Target, a four-helix bundle protein from Flavobacteriia: MNVYRSTEAIRDLLDIAEIYSDRCYYRGFPREGDEFLSIARRIYNRFEEVSKGNRQNETRAWSALHHTLSRCERRADHLRKLQIIDKEELLFIRECMEEVHKYIRRYFAKRDAPDWRRGA

Starting binder, a nanobody (VHH): QVQLQESGGGLVQAGGSLRLSCAASGGTSSIKTMGWFRQAPGKEREFVAASPRYVNYTYYADSVRGRFTISRDNAKNTVYLEMNSLKPEDTAVYYCAASRRLKGLIRRPSDVDFWGQGTQVTVSS

The two are predicted to dock like this:
Amino acid sequence: MNVYRSTEAIRDLLDIAEIYSDRCYYRGFPREGDEFLSIARRIYNRFEEVSKGNRQNETRAWSALHHTLSRCERRADHLRKLQIIDKEELLFIRECMEEVHKYIRRYFAKRDAPDWRRGA
Amino acid sequence: QVQLQESGGGLVQAGGSLRLSCAASGGTSSIKTMGWFRQAPGKEREFVAASPRYVNYTYYADSVRGRFTISRDNAKNTVYLEMNSLKPEDTAVYYCAASRRLKGLIRRPSDVDFWGQGTQVTVSS
């Protein structure tokens, strides 16, 4: 399981969230900027939590990350509707989130896969 | 490894114009920001301009704002610096710079992950 691509995507998402939040403030949308930056920071924190591998809270941690990604997508769509970001910028946000979604899907597929000795 | 190749430097009279190019090769998908620094004789290398890859905005040092324009061709992995209204104090070696991060943008030499070899720009009185 390759975590490098999802880590890079989350770092990129956090970097652009700082930039887009500043743009939101300049254009008179400080609440929207704060919200987007807060969601990006939460994605980073939740990803770090799941990466540390606490088995007892594993399902809850992954579910929380997935929910936060969904909120991030809706907030990014909102920034596009306000024309704070353009279509290319929205596409990049979606690509970052897709890398994290791929990682989540692969993690659950591996965890839920039949034991080779039982079902192979 | 990322390699940066500058071109377009030379000698020009004050008030003139030059266009620098920097083509990136080798692992270019890791590059998030490209830009330019310059170093005049006896001075430290200083920031000139930066263009983050996925952000529709560009950054300039105050000393060049309004005279220089940075642009990029993503298909060619190339960044350009159009320099207009050149002054003798713009005389320097101009270095292409690249970073793997969008955060912080390229503003200090320590923010740079990859350097070009430099191209000389000389502005005569």

The site lay on the target's helices. Its acidic residues Glu8, Asp12, Asp15 and Glu18 ran beside a largely nonpolar patch of Ile16, Ile19, Tyr20 and Phe92, with Arg11, Arg23, Arg27 and Glu89 adding further charges. Residues are numbered sequentially along each chain, not by an antibody scheme.

Nothing here was measured; every structure and every effect on binding is a prediction. Each design was made from the best one so far, called the template. The first template was the starting nanobody, which could not be placed on the target with confidence.

## Design 1: positions 54, 57 and 102

With Tyr54 to Val and Tyr57 to Glu in CDR2, and Leu102 to Ile in CDR3, the nanobody ended up with far better predicted binding. It now took a defined position. Val54 rested on target Phe92, while Glu57 lay against target Ile19 and formed a salt bridge with Arg23. Ile102 settled among the target's Asp12, Asp15, Ile16 and Phe92, with its backbone hydrogen-bonded to Asp15.

Aliphatic side chains on the nonpolar patch and a carboxylate beside an arginine made chemical sense, although no one replacement could be given the credit. All three were carried forward in the new template.

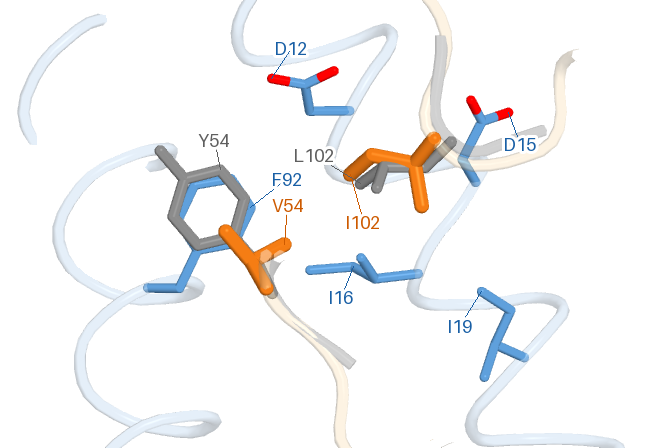
Leu102 to Ile and Tyr54 to Val, with old side chains in gray, new ones in orange, and target Asp12, Asp15, Ile16, Ile19 and Phe92 in blue. These views use one predicted model apiece and draw its polar contacts as dashes; the text follows the consensus of the predictions, so the two can differ.

## Design 2: positions 55, 101 and 102

The predicted consequence of Val55 to Ser, Arg101 to Ile and Ile102 to Thr was greatly weakened binding. In the template, Val55 had covered target Ile19 and Tyr20, and Arg101 had paired with target Asp15 while lying against the like-charged Arg11. The variant had no reliable placement. Making two nonpolar contacts more polar while removing a salt bridge probably left too little to hold it, and the template was kept.

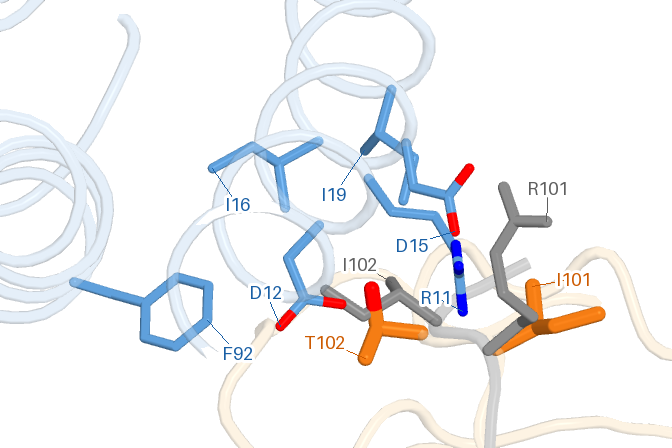
Ile102 to Thr and Arg101 to Ile, laid onto the template's pose near target Arg11, Asp12, Asp15, Ile16 and Phe92.

## Design 3: position 102

Applied to the template, Ile102 to Asp strongly disfavored predicted binding. This one replacement was enough to leave the nanobody without a dependable pose. A carboxylate in place of the isoleucine would face the target's Asp12 and Asp15 and offer little to Ile16 and Phe92, so repulsion and lost hydrophobic burial were both likely. Ile102 stayed.

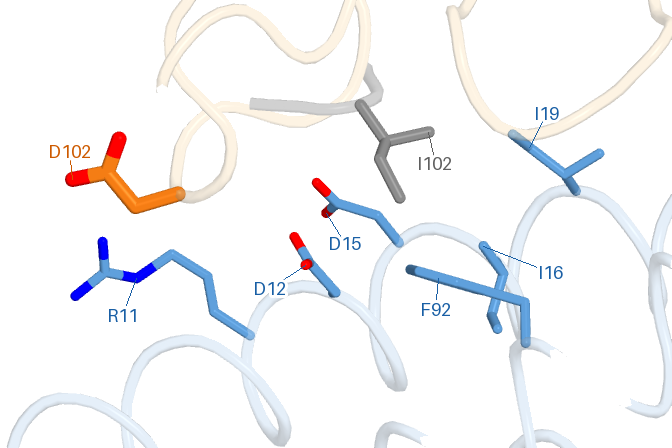
Ile102 to Asp, laid onto the template's pose among target Asp12, Asp15, Ile16 and Phe92.

## Design 4: positions 54, 101 and 102

As for Val54 to Leu, Arg101 to Asp and Ile102 to Gly, the nanobody was predicted to bind far worse. No convincing complex emerged, and the design was dropped. Glycine had no side chain to fill the space beside target Ile16 and Phe92, and Asp101 put a negative charge where arginine had paired with target Asp15. Either could have accounted for the loss, which obscured any effect of the longer leucine near Phe92.

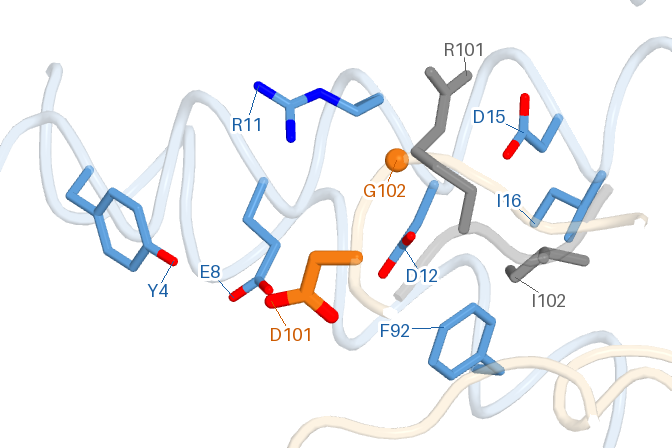
Ile102 to Gly and Arg101 to Asp, laid onto the template's pose beside target Arg11, Asp12, Asp15, Ile16 and Phe92.

## Design 5: positions 101 and 103

The computed consequence of Arg101 to Asn and Lys103 to Arg, both in CDR3, was weakened binding. Asn101 only grazed target Asp15, where the arginine had made a salt bridge. Arg103 kept the lysine's backbone hydrogen bond to Asp15 and lay against target Asp15, Glu18 and Ile19, but the salt bridge to Glu18 was gone. The lost ion pairs presumably outweighed any relief from removing a positive charge near target Arg11. Neither replacement was kept.

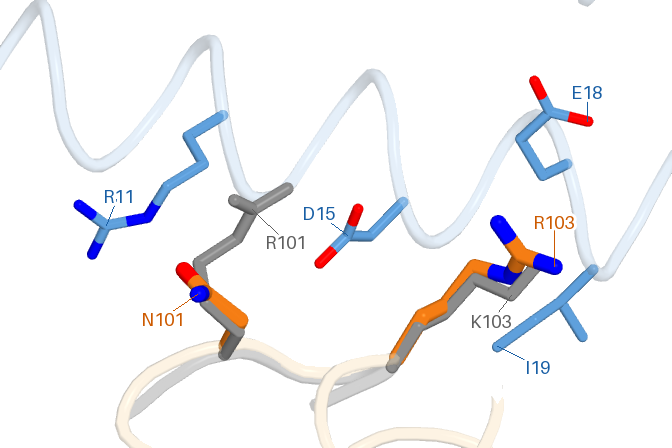
Lys103 to Arg and Arg101 to Asn, with target Arg11, Asp15, Glu18 and Ile19.

## Design 6: positions 33 and 56

Applied together to the template, Thr33 to Ala and Asn56 to Tyr favored binding in the prediction. Asn56 in CDR2 had hydrogen-bonded to target Asp86 and leaned on Glu89, to which it made a backbone hydrogen bond. Tyr56 instead lay against target Arg23 and hydrogen-bonded to it, a common partnership for tyrosine and arginine.

Position 33 in CDR1 made no lasting contact before or after, but an indirect effect on loop shape could not be excluded. Both replacements entered the template.

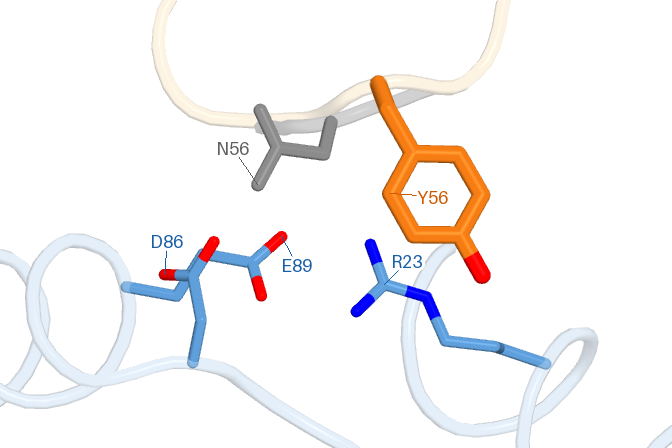
Asn56 to Tyr, with target Arg23, Asp86 and Glu89.

## Design 7: position 55

With Val55 to Tyr, the nanobody ended up with far worse modelled binding. The tyrosine still touched target Ile19 and Tyr20 and also reached Glu89, to which binder Tyr56 gained a backbone hydrogen bond. Elsewhere, however, Glu57 left target Ile19, Lys103 lost its backbone hydrogen bond to target Asp15, and Arg107 lost its salt bridge to target Glu18. The ring seemed too large to fit without disturbing both CDR2 and CDR3, and Val55 was retained.

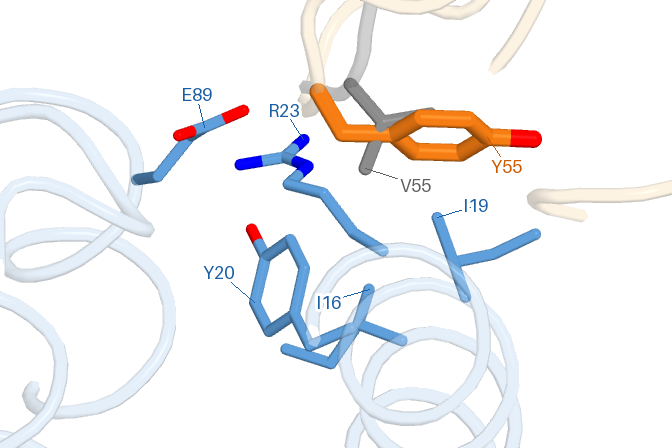
Val55 to Tyr, with target Ile16, Ile19, Tyr20, Arg23 and Glu89.

## Design 8: position 59

Tyr59 to Ile resulted in weakened predicted binding. This CDR2 tyrosine had only brushed target Ile19, and the shorter isoleucine made no persistent contact. So small a change in contact did not fully explain the result. The template kept Tyr59.

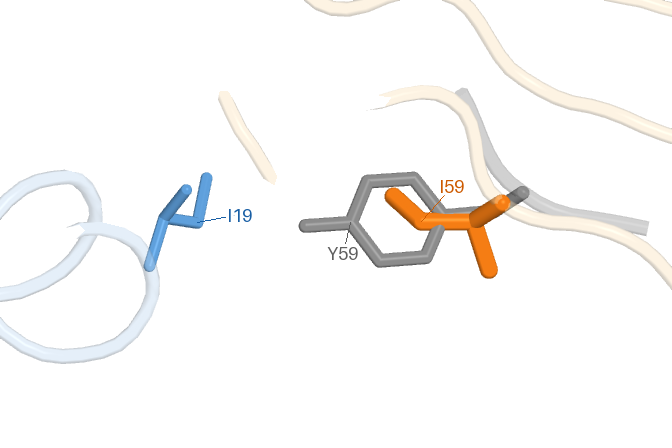
Tyr59 to Ile, with target Ile19.

## Design 9: positions 57, 100 and 102

Introduced into the template, Glu57 to Asp, Arg100 to Tyr and Ile102 to Lys strongly disfavored computed binding. The variant could not be positioned reliably and was set aside. Arg100 had merely skimmed target Tyr4 and Asp12, whereas Glu57 and Ile102 had been closely engaged. Losing the isoleucine was a plausible cause, given design 3, although the other replacements may have contributed.

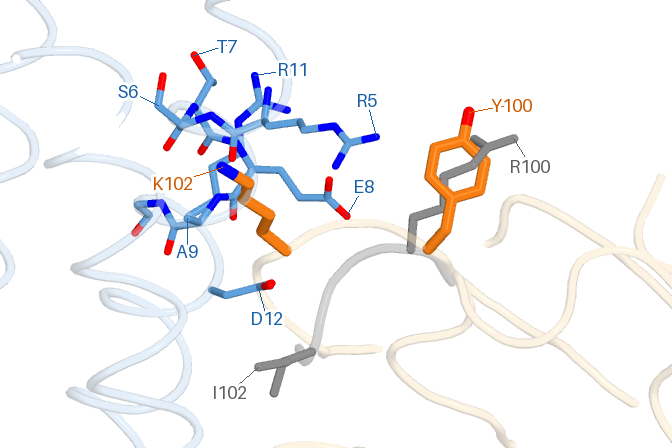
Ile102 to Lys and Arg100 to Tyr, laid onto the template's pose beside the target stretch from Arg5 to Asp12.

## Design 10: positions 59 and 102

As for Tyr59 to Trp and Ile102 to Lys, predicted binding ended up far worse. The nanobody adopted a different pose, in which Trp59 made fuller contact with target Ile19 than the tyrosine had. Lys102 still touched target Phe92 but paired with Glu95, giving up the isoleucine's contacts with Asp12, Asp15 and Ile16. A lysine might have looked suited to those aspartates, yet it did not pair with them, which suggested that the position called for nonpolar shape more than charge. The template was unchanged.

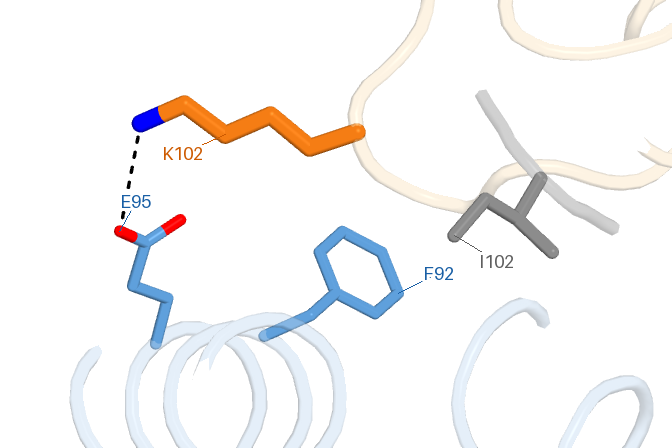
Ile102 to Lys, with the template laid onto the new pose beside target Phe92 and Glu95.

## Design 11: position 54

The predicted consequence of Val54 to His was strengthened binding. His54 preserved the valine's contact with target Phe92 and added a backbone hydrogen bond to target Tyr20. The compact imidazole probably sat well against the phenyl ring while letting the loop make that extra bond. His54 became part of the template.

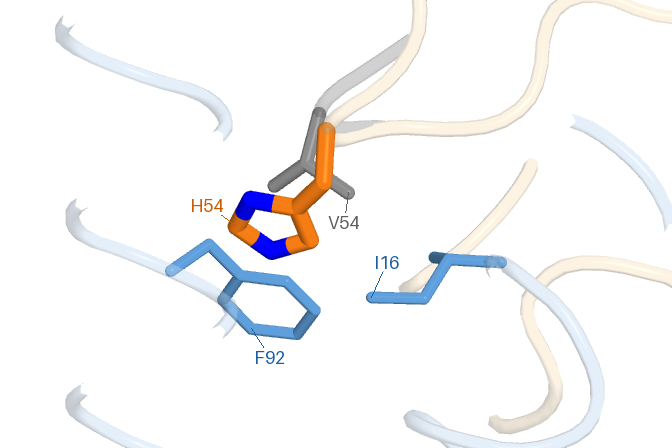
Val54 to His, with target Ile16 and Phe92.

## Design 12: position 57

Applied to this template, Glu57 to Met strongly disfavored modelled binding. Despite lying near the like-charged target Glu89, the glutamate had rested on Ile19 and formed a salt bridge with Arg23. Methionine held no stable contact at all. Binder Tyr56 also let go of Arg23 and gained a backbone hydrogen bond to Glu89, while Lys103 lost its packing against target Glu18. The salt bridge appeared to keep this part of CDR2 in register, and Glu57 stayed.

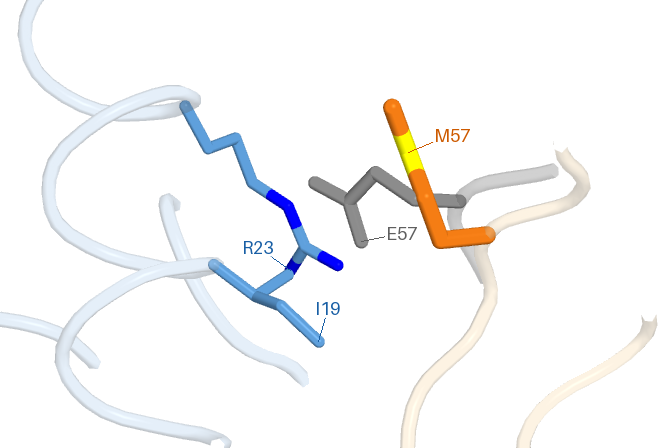
Glu57 to Met, with target Ile19 and Arg23.

## Design 13: position 56

With Tyr56 to Ser, the nanobody was predicted to bind about as well as before. Serine gave up the tyrosine's hydrogen bond and packing with target Arg23, making only glancing contact with Arg23 and Glu89. The ring's interactions therefore seemed dispensable, and the gain in design 6 may have owed more to removing Asn56 or introducing Ala33. The template retained Tyr56.

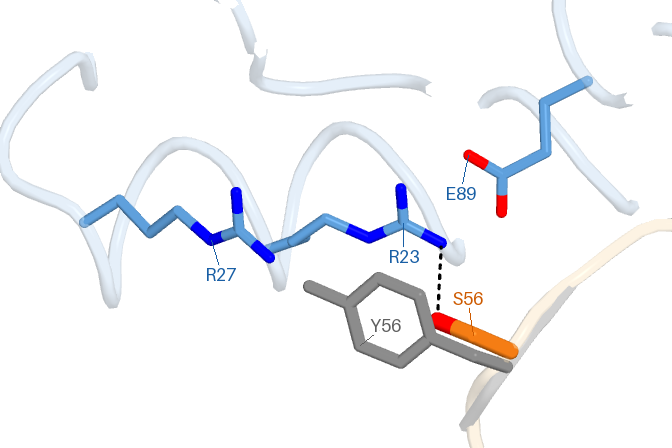
Tyr56 to Ser, with target Arg23, Arg27 and Glu89.

## Design 14: position 55

The computed consequence of Val55 to Ile was weakened binding. In this template the valine touched target Ile16, Ile19 and Tyr20, whereas isoleucine touched only Ile19. As in design 7, binder Glu57 came off Ile19 and Tyr56 gained a backbone hydrogen bond to target Glu89. Even one extra carbon was apparently enough to shift the loop, and the replacement was not kept.

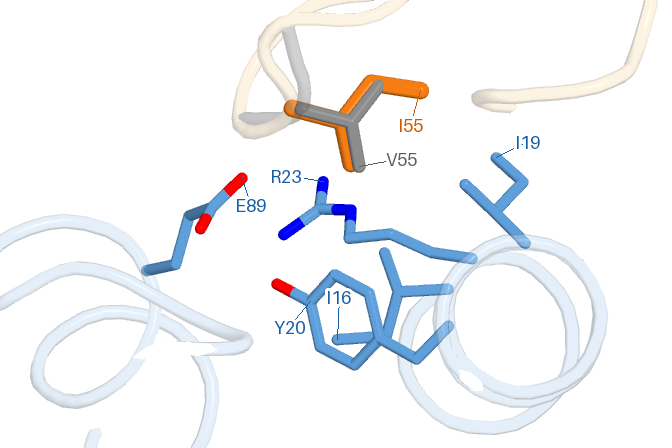
Val55 to Ile, with target Ile16, Ile19, Tyr20, Arg23 and Glu89.

## Design 15: positions 57, 101 and 102

Applied to the template, Glu57 to Asp, Arg101 to Lys and Ile102 to Lys strongly disfavored predicted binding. The pose changed, although Asp57 reproduced the glutamate's contacts with target Ile19 and Arg23. Lys101 lost the arginine's salt bridge to target Asp15 and found no steady partner. Lys102 again touched target Phe92 and paired with Glu95, away from Asp12, Asp15 and Ile16. The contacts thus pointed to the CDR3 replacements as the likelier cause, and the template stood.

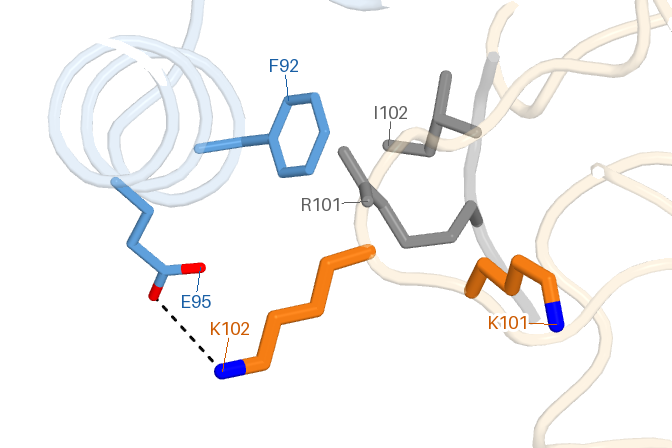
Ile102 to Lys and Arg101 to Lys, with the template laid onto the new pose beside target Phe92 and Glu95.

## The final design

The best overall was design 11: QVQLQESGGGLVQAGGSLRLSCAASGGTSSIKAMGWFRQAPGKEREFVAASPRHVYETYYADSVRGRFTISRDNAKNTVYLEMNSLKPEDTAVYYCAASRRIKGLIRRPSDVDFWGQGTQVTVSS

It carried Thr33 to Ala, Tyr54 to His (by way of Val), Asn56 to Tyr, Tyr57 to Glu and Leu102 to Ile. Its predicted binding was far better than that of the starting nanobody, and its interface was modelled with confidence.

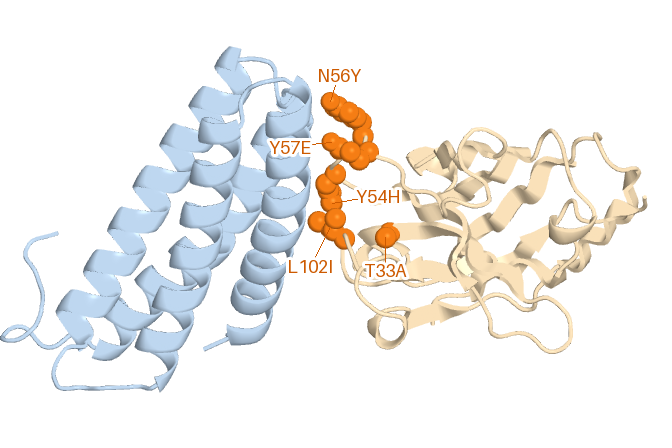
The whole final complex, with the target in pale blue, the binder in pale orange and the side chains that differ from the start as orange spheres.

## What this target wants

The predictions favored closely fitted side chains on the target's nonpolar patch. Binder Ile102 sat against target Ile16 and Phe92, Val55 covered target Ile16, Ile19 and Tyr20, and His54 combined contact with target Phe92 and a backbone hydrogen bond to Tyr20.

Around that patch they favored complementary charges. Binder Glu57 paired with target Arg23, while Arg101, Lys103 and Arg107 engaged the target's Asp15 and Glu18 between them. Binder Lys32 bridged to target Glu8 and Asp12, although neither it nor Arg107 was ever replaced. Binder position 56 accepted tyrosine or serine, and position 59 did better with tyrosine than isoleucine.

The predictions argued against enlarging Val55, exchanging the acid at 57 for a nonpolar side chain, or giving up the CDR3 salt bridges. Every design with a charged residue, threonine or glycine at 102 fared far worse, though only aspartate was tested alone. New contacts with target Glu89 or Glu95 did not make up for those lost along the helix from Asp12 to Arg23.